Interface mutations in a minibinder against Clostridium Cmr5

An arginine offering both a positive charge and a long packing surface marked one edge of the binding site on Cmr5, a type III-B CRISPR module-associated protein from Clostridium. Beside it lay a hydrophobic patch rimmed by other charged residues. All structures and binding outcomes described here were computed, and none was measured experimentally.

Target sequence: MNKREIEKQIPIAIDLIDEFMKIKKFLKKDDEDDEKKLKEIPKEYKGYISNFGASIIQSGLLSTVAFFEANDAKSKSDKQVLMELILRVIDTYNGKKLEWKKKSPFLHYILENNNKQTEEVVINAAIAVKLAMRVFKFTENSES

Starting binder, 64 residues: DPPPTPEEEAAVAEFDRMITRLEAAGDPDAEDLRMYLNAARQNRGDGRKFRRIMRALRRELARF

Folding the sequences together gives this model.
């Protein structure tokens, strides 16, 4: 963990969350007509970001990213959306060098950057995303 | 967006004092709050983002 690196990434993460809201990345297909949910982060993301950091420590970076990016459904899961957000923070901070056409871009990033510093890079970006989410309102539990 | 007003700079100083007290008390949230204030300081040139971060920080600190 590097506090100065995290501080620099918080504003990047805020901008990317804004972008994700504008292009409806957080919305489920069933929720597209709910104007309130257009401007909120789903409550589940608070748990997912905390579990992601804990899982890296307990189970390692590669297995955690593989698990969070895994999806057999036709649409992206909330965990996949979170993986894209974190990776976009990393990529933006590093000068936007990644190609986004691959199915599992974060997993490819980890495999291509298999070194000791990559875990710290990912943890720093995840913390910056966690803190940036506090700028936004989260959904509350309501009728399904 | 315009640069921070004198009132907004006073808020930065107030939050600094509050976070300093939390750090001295060993509060588990103090580290995150410090990083958040530092992010606001680094974005004084982007008034929209500065104000969004400061609003969120005021909300978090209201519990203390």
């Amino acid at each position: 963990m590097n506090k100065r690196e995290i501080e620099k990434q918080i504003p990047i993460a805020i901008d990317l969350i804004d972008e994700f809201m504008k292009i409806k990345k957080f919305l489920k297909k069933d929720d597209e007509d709910d104007e309130k949910k257009l401007k909120e982060i789903p409550k589940e993301y608070k748990g997912y970001i905390s579990n992601f950091g804990a899982s890296i420590i307990q189970s390692g970076l590669l297995s955690t990213v593989a698990f969070f990016e895994a999806n057999d459904a036709k649409s992206k899961s909330d965990k996949q959306v979170l993986m894209e957000l974190i990776l976009r923070v990393i990529d933006t901070y590093n000068g936007k060098k990644l190609e986004w056409k691959k199915k599992s871009p974060f997993l490819h990033y980890i495999l291509e950057n298999n070194n000791k510093q990559t875990e710290e890079v990912v943890i720093n970006a995840a913390i910056a995303v966690k803190l940036a989410m506090r700028v936004f309102k989260f959904t509350e539990n309501s009728e399904s | 967006d315009p640069p921070p007003t004198p009132e907004e700079e006073a808020a930065v100083a107030e939050f600094d004092r509050m976070i300093t007290r939390l750090e001295a008390a060993g509060d588990p949230d103090a580290e995150d709050l410090r990083m958040y204030l530092n992010a606001a300081r680094q974005n004084r040139g982007d008034g929209r983002k500065f104000r969004r971060i400061m609003r969120a920080l005021r909300r978090e600190l209201a519990r203390f």

That arginine, target Arg134, adjoined a patch formed by Ile6, Ile10, Pro11, Ile14, Leu131, Val135 and Phe136, with Lys3, Glu7, Asp15 and Asp18 around it. The binder met this surface with its second and third helices. Each design was made from, and compared with, the best one so far, called the incumbent.

(1) Glu60Asn, in the binder's third helix, was predicted to bind more weakly than the starting design. Glu60 had only grazed target Arg134, whereas Asn60 hydrogen-bonded to it, and binder Asp29 gained a salt bridge to the same arginine. These gains did not explain the result, although removing a negative charge near Arg134 may have been costly.

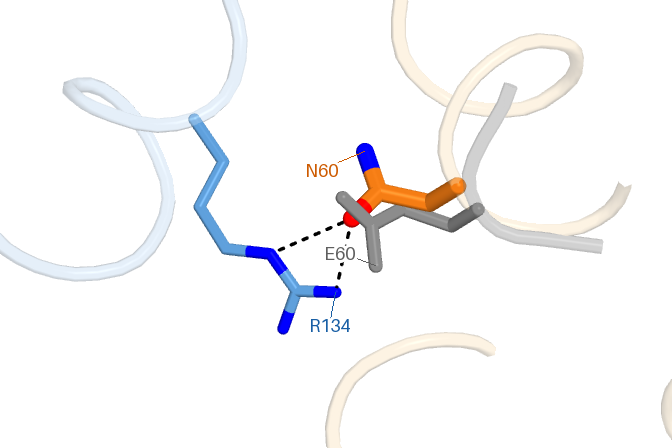
Glu60Asn beside target Arg134, with the old side chain in gray, the new one in orange and the target in blue. Throughout, dashed lines are the polar contacts of just the one model drawn; some don't hold up in repeat predictions, and the text doesn't count them.

(2) Met35Leu, in the second helix, left predicted binding about the same and was not kept. Leucine packed against target Lys3, Ile6, Glu7 and Leu131 just as methionine had, suggesting that either hydrophobic side chain could fill this space.

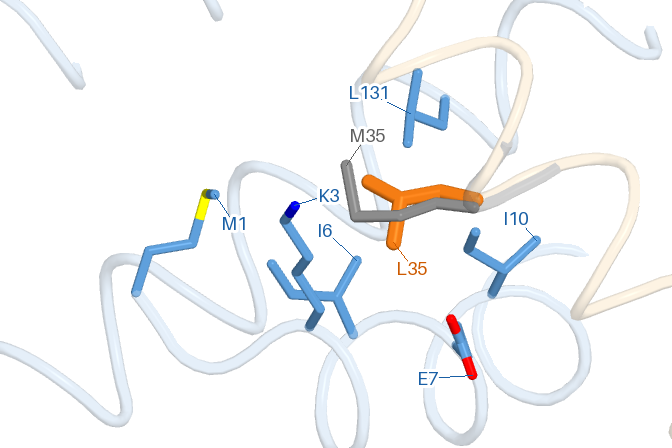
Met35Leu among target Lys3, Ile6, Glu7 and Leu131.

(3) With Lys49Ser, in the third helix, the design was predicted to bind more weakly. Lys49 had rested on target Pro11 and formed a salt bridge with Asp15. The variant could not be placed reliably, but a short, neutral serine probably could not replace either interaction.

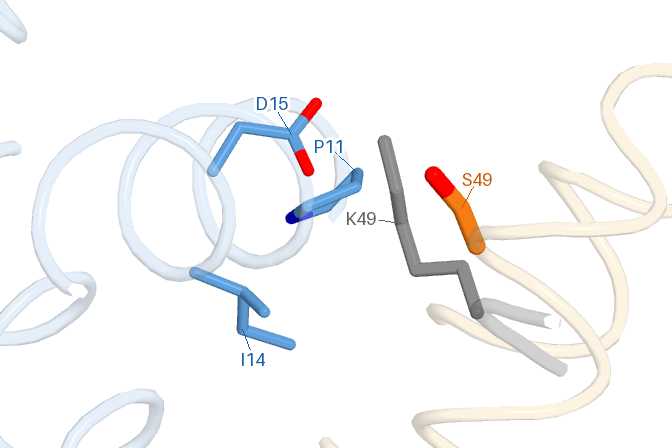
Lys49Ser with target Pro11, Ile14 and Asp15.

(4) Arg52Met, in the third helix, was predicted to bind more tightly and became the incumbent. Methionine gave up a salt bridge to target Asp18, kept the packing on Val135 and Phe136, and added Ile14. Binder Lys49 also gained packing against target Ile14 and Asp15, and binder Glu60 formed a salt bridge with Arg134. A nonpolar side chain apparently suited these hydrophobic surroundings better than a charged one.

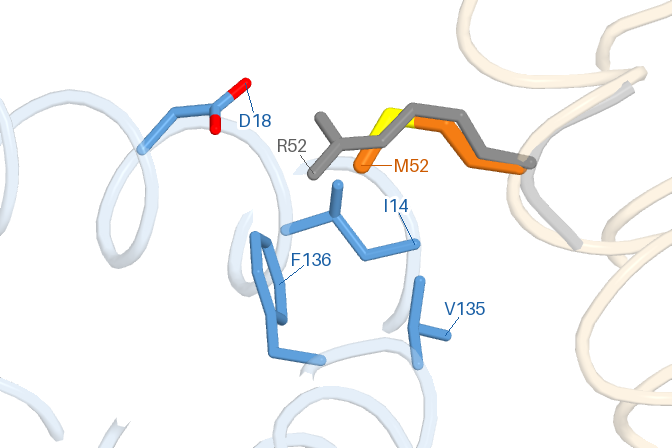
Arg52Met with target Ile14, Asp18, Val135 and Phe136.

(5) The third-helix pair Arg48Asp/Ala56Gln was predicted to bind far more weakly. Position 48 lost its salt bridge to target Asp18, while Gln56 added Arg134 to alanine's contact with Val135. Binder Arg59 also lost its hydrogen bond to the Arg134 backbone. Placing an acid near Asp18 was a plausible cause, but the mutations were not tested separately.

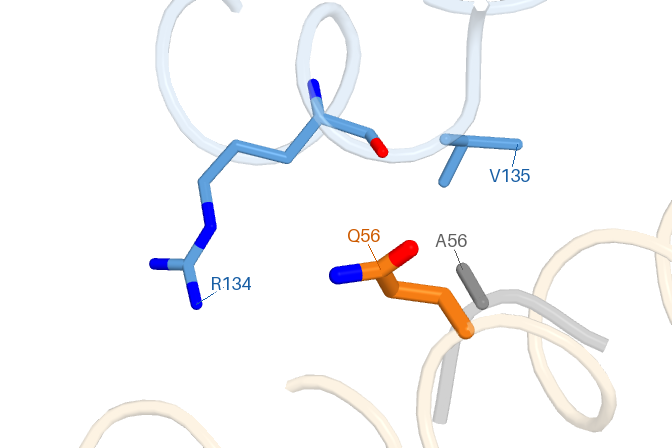
Ala56Gln beside target Arg134 and Val135.

(6) Asp32Asn, in the second helix, made little difference to predicted binding, and the incumbent stood. The amide kept the packing against target Leu131 but lost the salt bridge to Arg134, which therefore seemed dispensable in this background.

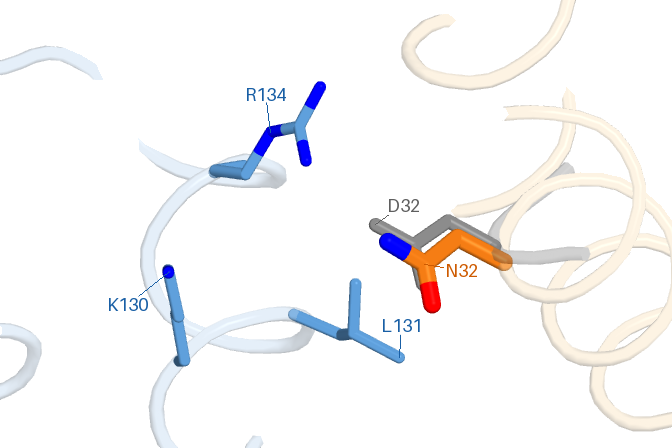
Asp32Asn with target Lys130, Leu131 and Arg134.

(7) Arg48Lys was predicted to bind more weakly. Lysine preserved the salt bridge to target Asp18, but binder Asp32 lost its bridge to Arg134 and binder Lys49 its packing on Asp15. Charge alone seemed insufficient, and arginine's longer reach and broader head may have held the interface in a better position.

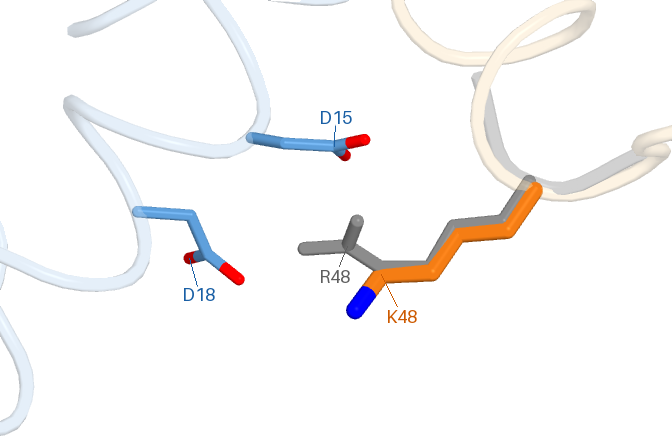
Arg48Lys near target Asp15 and Asp18.

(8) Glu60Tyr gave a design expected to bind more weakly. The ring lay against target Arg134 in place of glutamate's salt bridge, and this packing apparently did not repay the lost charge pairing.

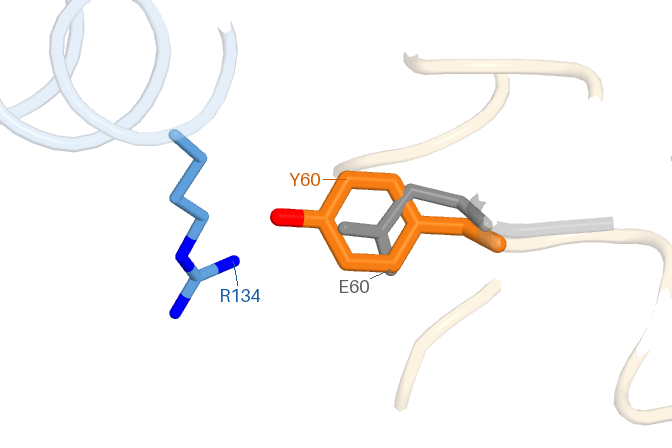
Glu60Tyr beside target Arg134.

(9) Asn43Tyr, in the second helix, was predicted to bind far more weakly. Asn43 had sat against target Pro11, and no dependable arrangement emerged for the variant. The aromatic ring may have been too large for this close approach to the target helix.

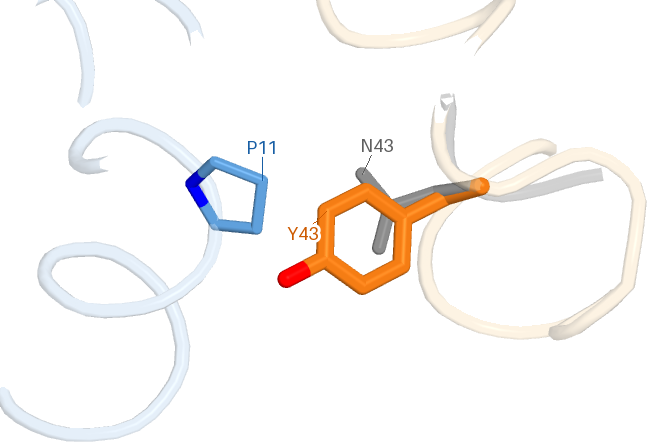
Asn43Tyr beside target Pro11.

(10) With Ala39Tyr, one helical turn earlier, the design was predicted to bind much more weakly. Alanine's methyl group had touched target Ile10. The variant's position on the target was uncertain, but a bulky ring here probably kept the helices apart.

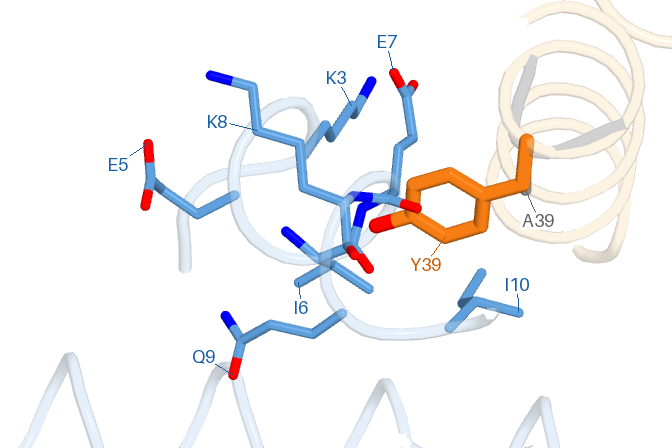
Ala39Tyr laid onto the incumbent's pose, with target residues including Ile6, Glu7 and Ile10.

(11) Ala39Pro was predicted to bind more weakly. Proline contacted target Glu7 and Pro11 as well as Ile10, but binder Glu31 lost its packing on Met1, Gln42 its hydrogen bond to Glu7, and Lys49 its packing on Asp15. Binder Asp46 also approached the like-charged target Asp15. Proline lacks a backbone amide hydrogen and may have distorted the helix.

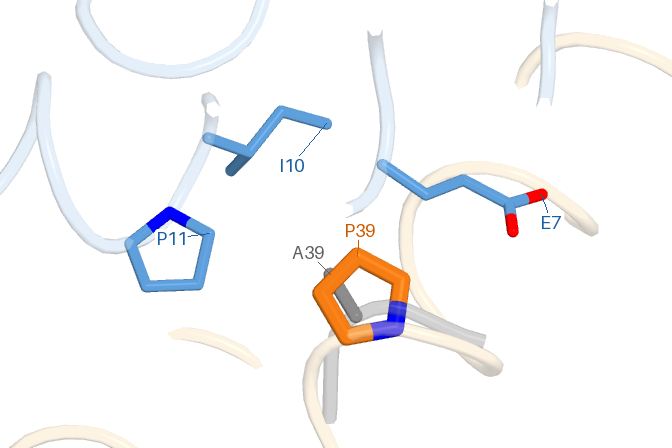
Ala39Pro with target Glu7, Ile10 and Pro11.

(12) The Glu60Leu design was predicted to bind more weakly. Leucine exchanged the salt bridge to target Arg134 for packing, and binder Arg63 no longer lay close to that like charge. Together with the asparagine and tyrosine results, this pointed to a preference for an acid at position 60.

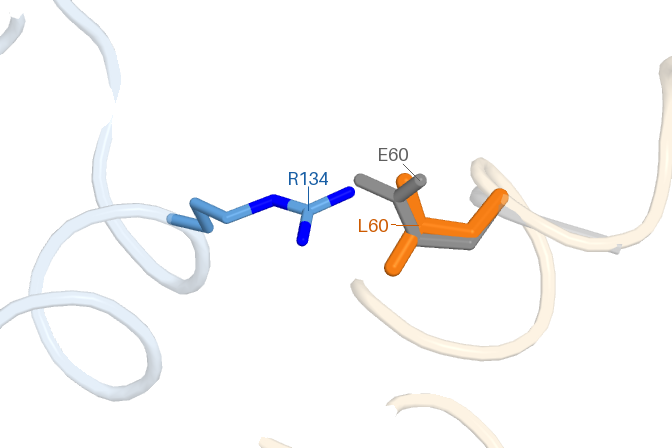
Glu60Leu beside target Arg134.

(13) Met35Ser was predicted to bind far more weakly. Where methionine had nestled among target Lys3, Ile6, Glu7 and Leu131, serine made only glancing contact with Glu7, Ile10 and Leu131. Since leucine had been tolerated, the likely requirement was hydrophobic bulk.

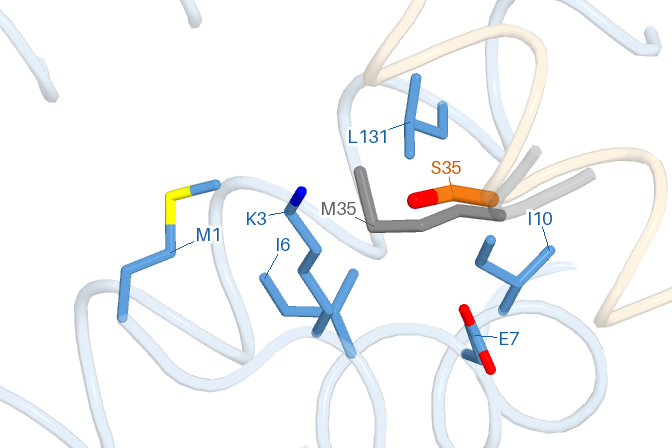
Met35Ser among target Lys3, Ile6, Glu7, Ile10 and Leu131.

(14) Combining Lys49Arg/Arg59Ile in the third helix gave a design predicted to bind far more weakly. Lys49 had lain along target Pro11, Ile14 and Asp15, forming a salt bridge with the last, and Arg59 had hydrogen-bonded to the Arg134 backbone. The new complex was too uncertain to interpret, and the loss could not be assigned to either mutation.

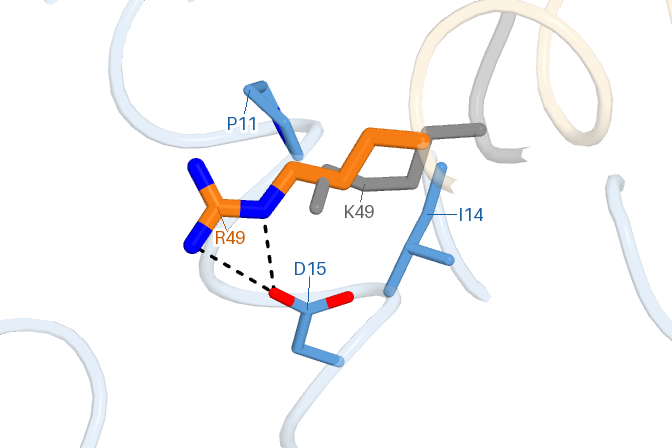
Lys49Arg with target Pro11, Ile14 and Asp15.

(15) Ala56Tyr was predicted to bind more tightly and was carried forward with Arg52Met. Alanine had reached only target Val135, whereas tyrosine also covered Arg134. Binder Tyr36 gained packing on target Val135, and binder Ala39 on Pro11. Target Arg134 lost its hydrogen bond from Arg59 and its salt bridge with Glu60, but was also relieved of the nearby Arg63, while binder Asp46 approached target Asp15. The broader packing probably outweighed the polar losses.

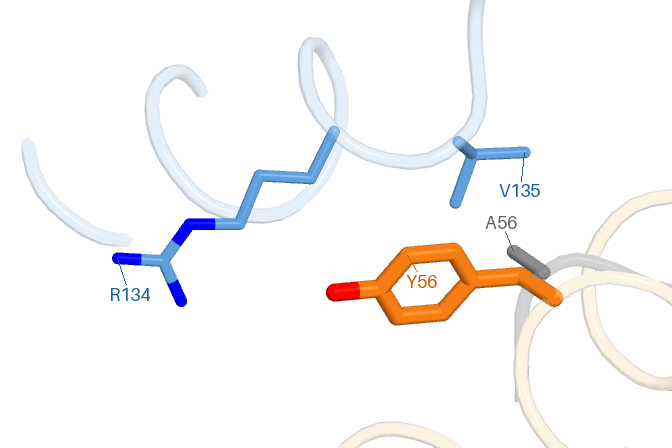
Ala56Tyr beside target Arg134 and Val135.

(16) Tyr36Ala/Met52Glu, spanning both interface helices, was predicted to bind much more weakly. Tyr36 had packed against target Leu131 and Val135 and hydrogen-bonded to the Leu131 backbone, while Met52 had covered Ile14 and Phe136. The variant had no reliable placement. Removing the ring, bringing a charge onto the hydrophobic patch, or both could have been responsible.

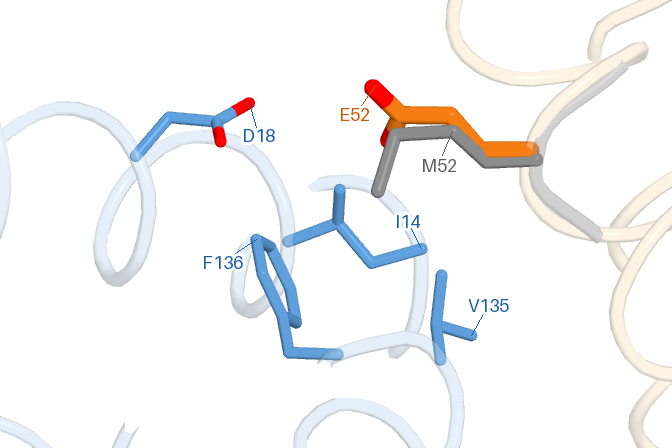
Met52Glu with target Ile14, Asp18, Val135 and Phe136.

(17) Glu31Ile/Met54Val, in the second and third helices, was predicted to bind more tightly, and both mutations entered the incumbent. Ile31 kept the packing against target Lys3 without glutamate's salt bridge, and neither residue at position 54 made steady contact with the target. The contacts did not explain the gain, and neither mutation could be credited alone.

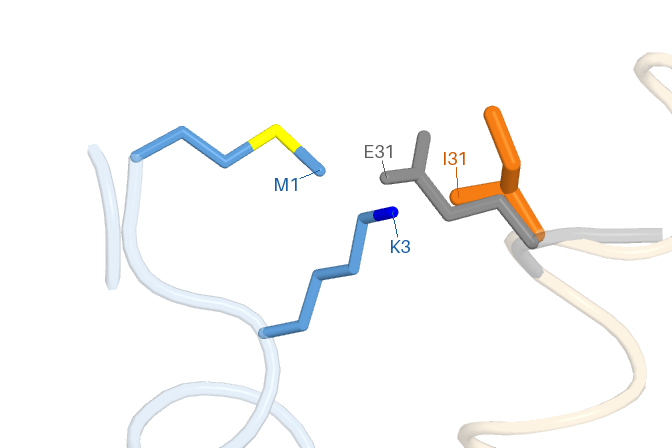
Glu31Ile near target Met1 and Lys3.

(18) With Lys49Asn, the design was predicted to bind more weakly. Asparagine still touched target Pro11 and Ile14, but a hydrogen bond replaced the salt bridge and packing at Asp15. Binder Met52 picked up target Val135, evidently without compensating. As with serine, the loss of length and positive charge was the likely cost.

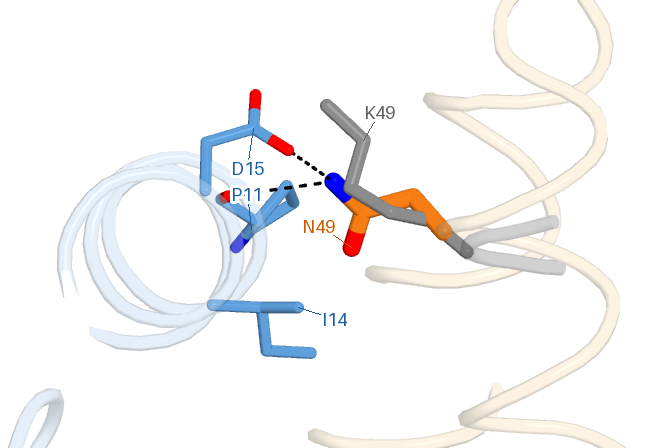
Lys49Asn with target Pro11, Ile14 and Asp15.

(19) Gln42Gly, in the second helix, was predicted to bind about as tightly as the incumbent and was not adopted. Glycine lost the hydrogen bond to target Glu7 and made no lasting contact of its own, suggesting that this bond contributed little.

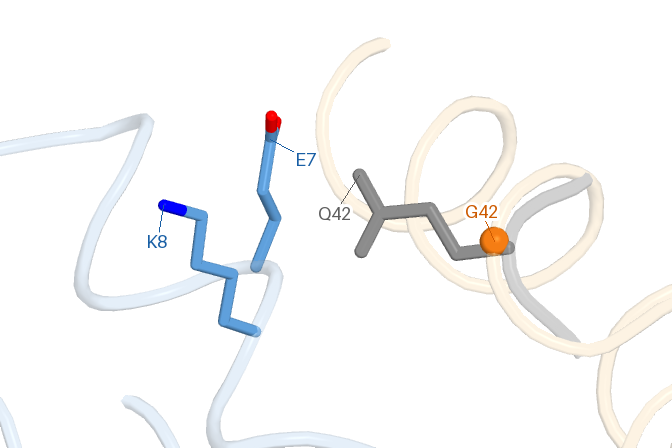
Gln42Gly near target Glu7 and Lys8.

The best design overall was design 17, which carried Glu31Ile/Arg52Met/Met54Val/Ala56Tyr. It was predicted to bind far more tightly than the starting binder, and its interface was modelled with confidence.

Final sequence: DPPPTPEEEAAVAEFDRMITRLEAAGDPDAIDLRMYLNAARQNRGDGRKFRMIVRYLRRELARF

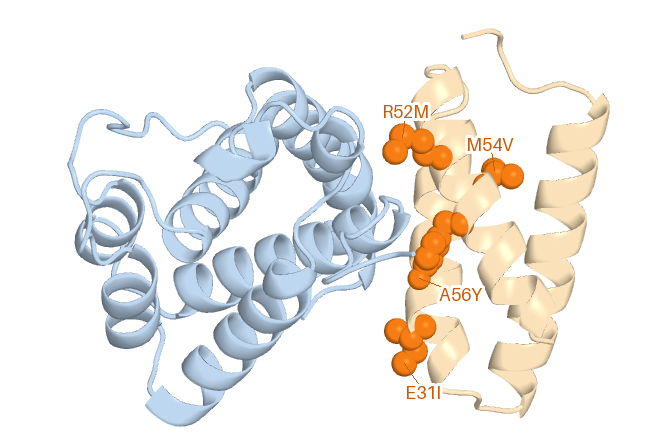
The final complex, with the target in pale blue, the binder in pale orange and the side chains that differ from the start as orange spheres.

Taken together, the predictions favored a binder that covered the hydrophobic patch with side chains sized to each location. Binder position 35 called for methionine or leucine against target Ile6 and Leu131. Position 52 did better with methionine than arginine over Ile14 and Phe136, and position 56 with tyrosine than alanine against Arg134 and Val135. Binder Tyr36 and Ile53 completed this surface, although neither was tested alone. Opposite target Ile10 and Pro11, the compact Ala39 and Asn43 were preferred.

At the rim, the predictions favored binder Arg48 facing target Asp18 and binder Lys49 facing Asp15. Glu60 near target Arg134 outperformed every replacement, though all were tried before Tyr56 was introduced and its salt bridge disappeared. The Asp32 salt bridge and the Gln42 hydrogen bond appeared optional, and Ile31 and Val54 were supported only as a pair. The changes to avoid, on these predictions, were a small polar residue at 35, tyrosine at 39 or 43, proline at 39, lysine in place of Arg48, and short neutral residues at 49. Acids at 48 or 52 were also suspect, although each was tested only alongside another mutation.